The target was a sensor histidine kinase from Culturomica.

Target sequence: MHRSSYDIESRSTELINEFRIIYNEKKITFSLDIPPNTELLYVDPFYFDNCLRNLFDNAIKYSGNEPIITMACTQSEEKTSIIITDNGIGISRNNRKKVFRSFFRSAEAPVVKGHGIGLAFVRQIVKIHGGKLDLQSVPEKGSTFTITLPNKIVKS

Starting minibinder: SEEEAFEELQEGVIKSLRRLKDIVDEFIAKADSPEVKKAAEKVILAIVFSFMTGTADVDPEEFAAMSDEELKEYFLENLAEYLAAQ

All structures and binding outcomes here were computed, and none was measured.

The first variant was L9→D + I14→V + D25→E, in the binder's first helix. I14 had rested against target I117 and F121, while L9 and D25 only grazed target F103 and H2, respectively. Predicted affinity went down, and the starting design remained the template. The variant could not be placed reliably on the target. Trimming a hydrophobic contact or charging position 9 may have hurt, but the swaps were not separated.

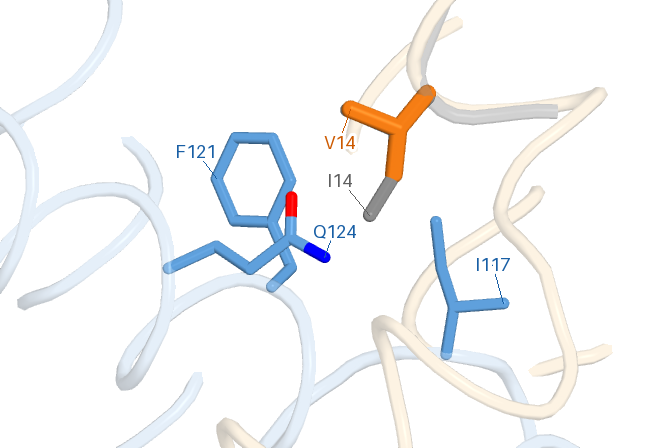
I14→V overlaid on the earlier pose near target I117, F121 and Q124, with the old side chain gray, the new one orange and target residues blue. The close-ups each come from a single predicted structure, whose polar contacts are dashed; only those that persist from model to model count as bonds in the text.

F6→E + Q10→E + K30→R also lay in the first helix. F6 had brushed target S102 and F104, Q10 had hydrogen-bonded to S102 and touched A120, and K30 had no lasting partner. Predicted binding was far up versus the template, and this variant replaced it. E6 lay against target R101 and F103 and hydrogen-bonded to the backbone of S102 and F103. E10 kept the glutamine's contacts, R30 stayed uninvolved, and binder F51 gained packing with target I117. Carboxylates plausibly suited this loop's backbone amides and arginine, though no single swap could be credited.

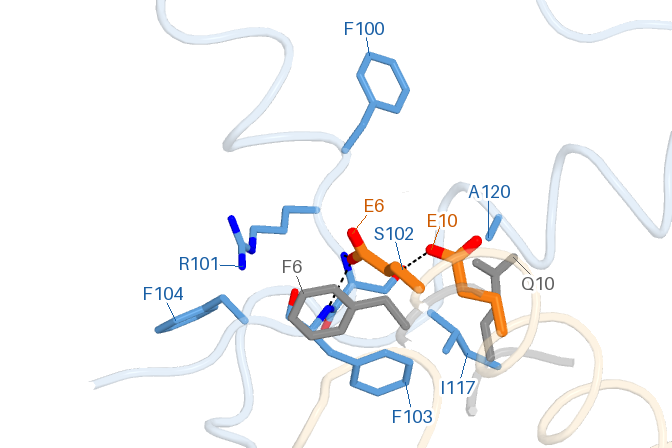
Q10→E and F6→E beside target R101, S102, F103 and A120.

M52→S changed a second-helix residue that had touched target N50, N54, G118 and F121, with a backbone hydrogen bond to G118. Against the template, the variant won on predicted affinity and was carried forward. S52 hydrogen-bonded to target N54 and made backbone bonds to both I117 and G118, while binder F49 picked up target F19. A small polar side chain probably let the two backbones pair more closely.

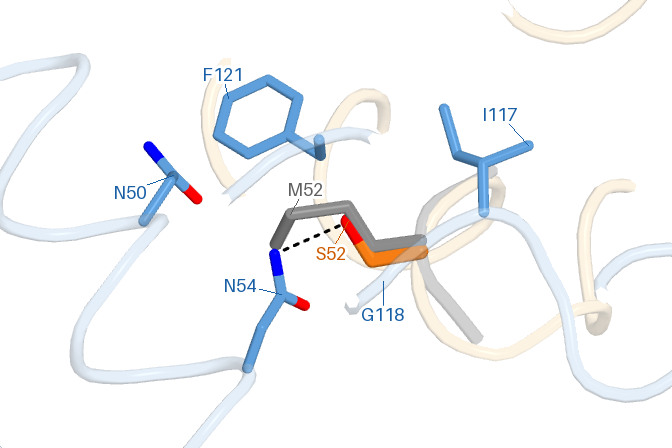
M52→S among target N50, N54, I117, G118 and F121.

I44→L + F49→L + F51→M altered the same helix. I44 had leaned on target F46, F49 on F19, R53 and D57, and F51 on I117, to which it also made a backbone bond. Predicted affinity fell steeply, and the model found no dependable binding position. All the replacements were hydrophobic, so shape, perhaps that of the aromatic rings, seemed to matter beyond greasiness.

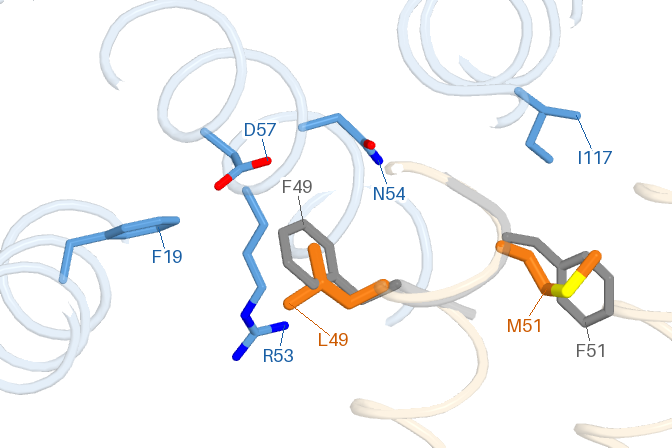
F51→M and F49→L with target F19, R53, D57 and I117.

E6→M replaced a glutamate that, in the current template, formed a salt bridge with target R101 and hydrogen-bonded to the S102 and F103 backbone. Predicted binding was down versus the template. M6 only lay against target F103, and the salt bridge from binder E3 to target K97 disappeared. Binder E10 gained a bond to the S102 backbone and R18 reached target I128, but these apparently did not make up for the missing carboxylate.

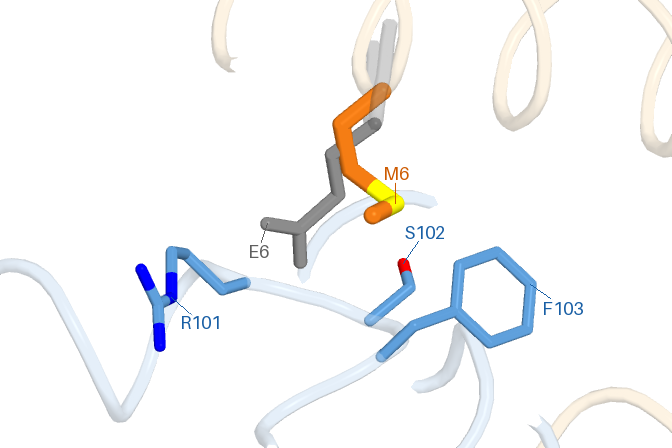
E6→M next to target R101, S102 and F103.

D59→V changed a binder loop residue that had only skimmed target P110 and V112. Against the template, it lost heavily on predicted affinity. V59 made no persistent target contact, and binder R18 gained target I128. The contacts did not explain the loss. Aspartate often caps the start of a helix, so D59 may have supported the binder's third helix.

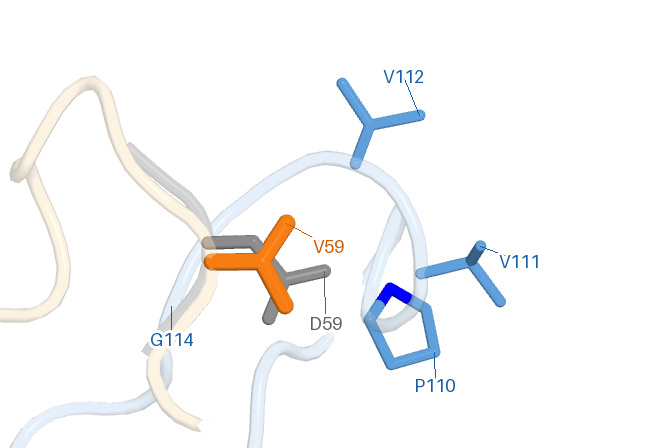
D59→V near target P110, V111, V112 and G114.

R18→F swapped a first-helix arginine that had rested on target Y47. Predicted affinity stayed about the same, and the template was kept. F18 spread across target M1, Y47, F121, Q124, I125 and I128, while binder V48 lost touch with target N50. The ring fitted a largely hydrophobic patch, but the wider contact brought no evident net benefit.

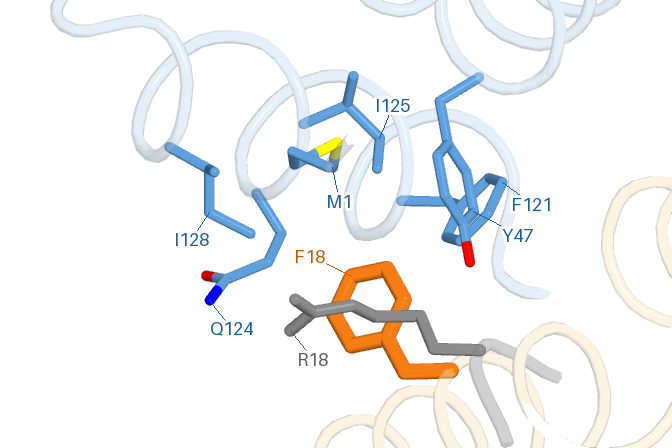
R18→F with target M1, Y47, F121, Q124, I125 and I128.

E6→V + L9→Q + E11→N came next. E6 had held the target's R101–F103 loop, L9 had lain against F103, and E11 had just reached Q124. Predicted binding was far down versus the template. Neither V6 nor Q9 kept a stable target contact, and N11 remained marginal. Losing both polar and hydrophobic holds on one loop was the likely cause, consistent with E6→M.

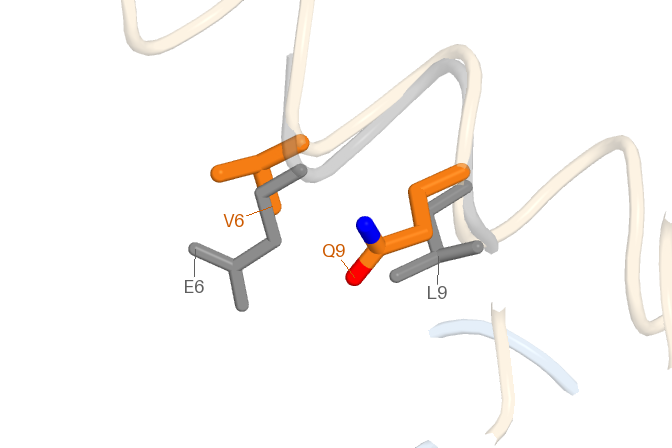
E6→V and L9→Q, with the old binder overlaid on the new pose and no target residue near enough to draw.

L17→Y + R18→L + L45→P spanned the first two helices. L17 had lightly touched target Y47 and I117, R18 had rested on Y47, and L45 now only grazed F46, N50 and R53. Against the template, the variant lost badly on predicted affinity. No trustworthy complex emerged. Proline could have disrupted the second helix and tyrosine could have crowded position 17, but neither was tested alone.

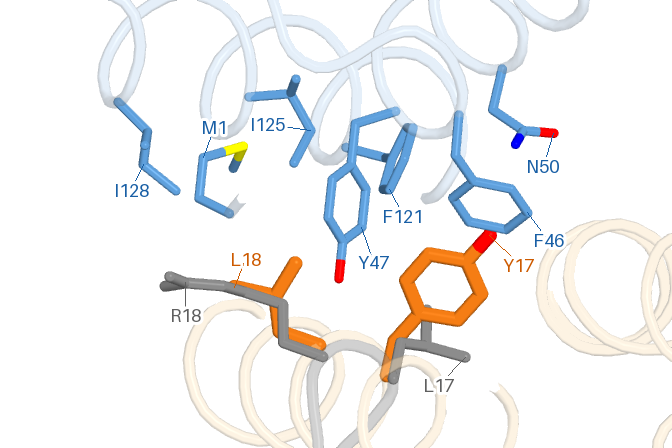
L17→Y and R18→L near target F46, Y47, N50 and F121.

F49→Y added a hydroxyl to the binder ring that lay against target F19, R53 and D57. Predicted affinity was essentially unchanged, so F49 stayed. Y49 kept R53 and hydrogen-bonded to D57, but no longer packed with F19. The polar gain and hydrophobic loss may have cancelled.

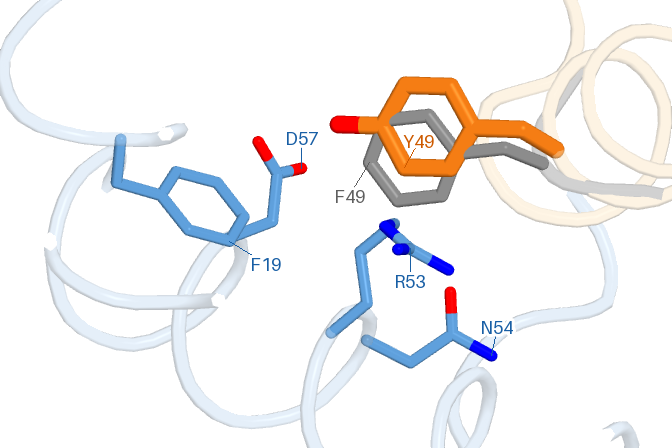
F49→Y beside target F19, R53, N54 and D57.

E11→T changed a first-helix residue in slight contact with target Q124. Predicted binding was about flat versus the template, and the swap was not kept. T11 hydrogen-bonded to Q124. Such a bond at the interface edge probably offered little over bonding to water.

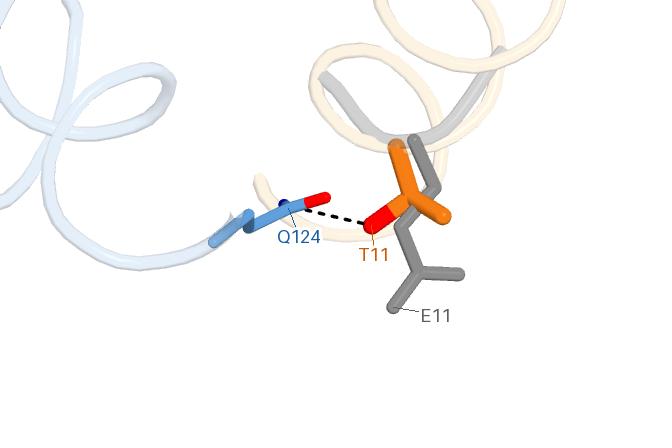
E11→T next to target Q124.

S52→H + G54→V + D59→F enlarged the end of the binder's second helix and the following loop. S52 had bonded to target N54, I117 and G118. G54 had skirted target G114, H115 and G116, and D59 had skimmed P110 and V112. Against the template, the variant lost by a wide margin on predicted affinity. Its placement was uncertain. Bulk at 52 or 54 may have blocked the close backbone approach, although removing D59 had already been costly by itself.

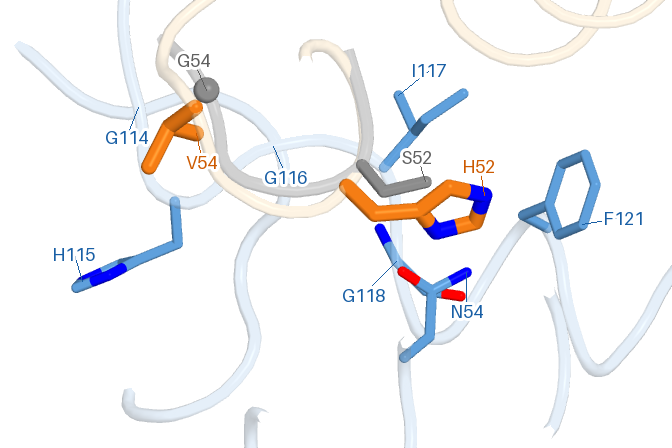
S52→H and G54→V overlaid on the earlier pose, near target N54 and G114 through G118.

E10→A shortened the binder side chain that hydrogen-bonded to target S102 and lay against S102 and A120. Predicted affinity dropped sharply. A10 had only faint contact with target S102, I117 and A120. Binder E6 also lost its bond to the S102 backbone, and E3 its salt bridge to target K97. E10 therefore seemed to steady a wider polar network.

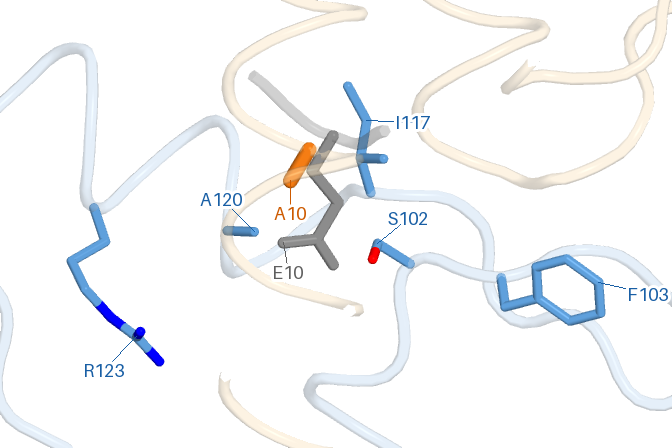
E10→A near target S102, I117 and A120.

E10→D kept the charge at the same site, facing target S102 and A120, with one methylene fewer. Predicted binding was far down versus the template. The model could not settle on a bound arrangement. Charge alone was evidently insufficient, and the carboxylate probably needed glutamate's reach.

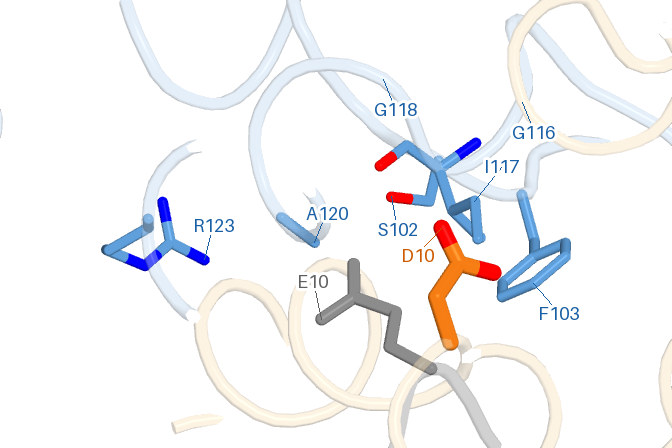
E10→D overlaid on the earlier pose, near target S102, F103, A120 and R123.

E6→Q + E10→L + F49→Y replaced the glutamates bonded to the target's R101–F103 loop, along with the ring on F19, R53 and D57. Against the template, the variant lost heavily on predicted affinity. Q6 touched target F103 and L10 touched F103 and A120, without the former polar bonds, and binder E3 let go of target K97. Y49 again bonded to target D57. Since F49→Y alone had been neutral, the glutamate swaps were the likelier cause.

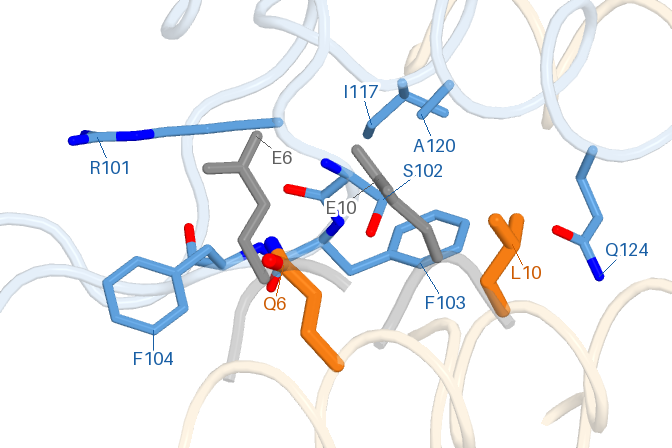
E10→L and E6→Q with target R101, S102, F103 and A120.

E10→H + F49→Y + G54→D touched separate parts of the interface. E10 had engaged target S102 and A120, F49 had met F19, R53 and D57, and G54 had skirted G114 through G116. Predicted affinity went far down. H10 still bonded to target S102 and Y49 to D57, while D54 grazed K113, but the binder shifted. Binder E3 lost its salt bridge to target K97, K21 its contact with Y47, and S52 its backbone bond to I117. Either histidine's different shape and charge or a side chain at 54 could have forced the move.

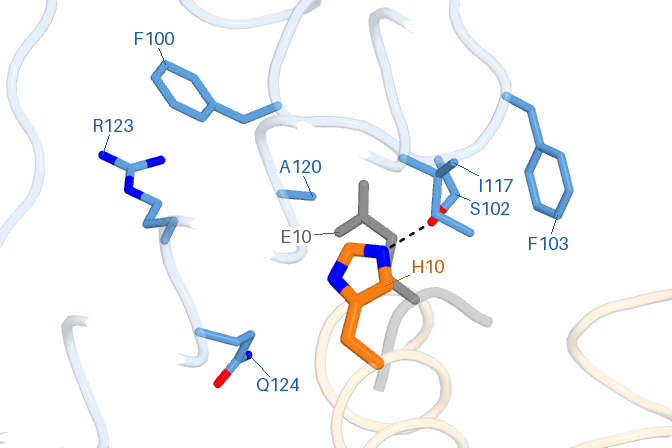
E10→H near target S102, F103, A120 and R123.

L45→N changed the second-helix leucine that only grazed target F46, N50 and R53. Predicted binding was up versus the template, and the swap was kept. N45 lay against F46 and hydrogen-bonded to N50 and R53. Farther along, the backbone of binder A56 bonded to target K113, and E61 met target V111. An amide seemed to use this partly polar site better than leucine had.

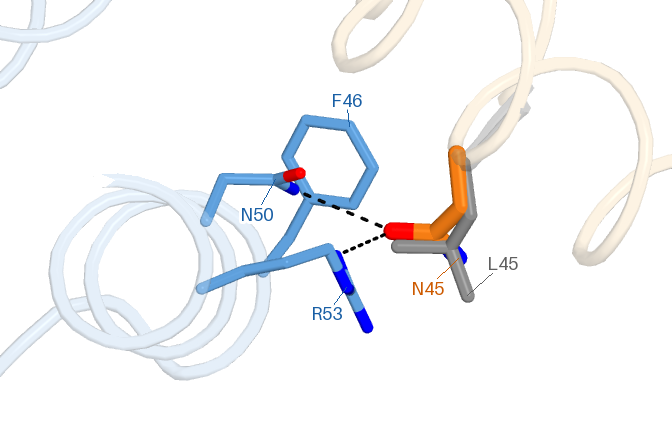
L45→N beside target F46, N50 and R53.

That variant was the best overall, with a confidently modelled interface and predicted binding far above the start. It carried F6→E + Q10→E + K30→R + L45→N + M52→S.

Final minibinder: SEEEAEEELEEGVIKSLRRLKDIVDEFIARADSPEVKKAAEKVINAIVFSFSTGTADVDPEEFAAMSDEELKEYFLENLAEYLAAQ

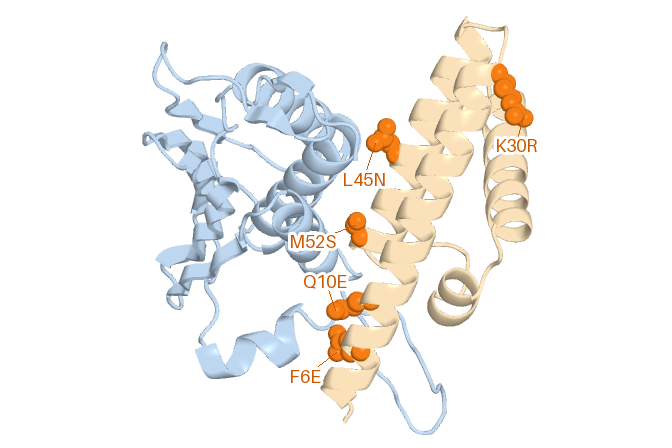
The whole final complex, with the target pale blue, the binder pale orange and side chains that differ from the start as orange spheres.

For this target, the predictions favored an acidic first helix facing the R101–F103 loop. Glutamate was preferred at binder positions 6 and 10, and binder E2 and E3 added salt bridges to target R101 and K97. On the second helix, they favored asparagine at 45 for target N50 and R53, and a small serine at 52 for target N54 and the backbone of I117 and G118.

Hydrophobic residues carried much of the remaining modelled interface: binder L9 on target F103, V13, I14 and F51 on I117, and I44 and V48 on F46. These were changed only in groups or not at all, so their individual worth remained uncertain. Either phenylalanine or tyrosine served at 49, while extra contacts at 11 and 18 earned no predicted gain.

The predictions argued against shortening E10, making position 6 hydrophobic, or replacing D59 with valine despite its slight contact. Less certainly, because the evidence came from combined swaps, they also disfavored bulk at 52 and 54, loss of the rings at 49 and 51, and proline in the second helix.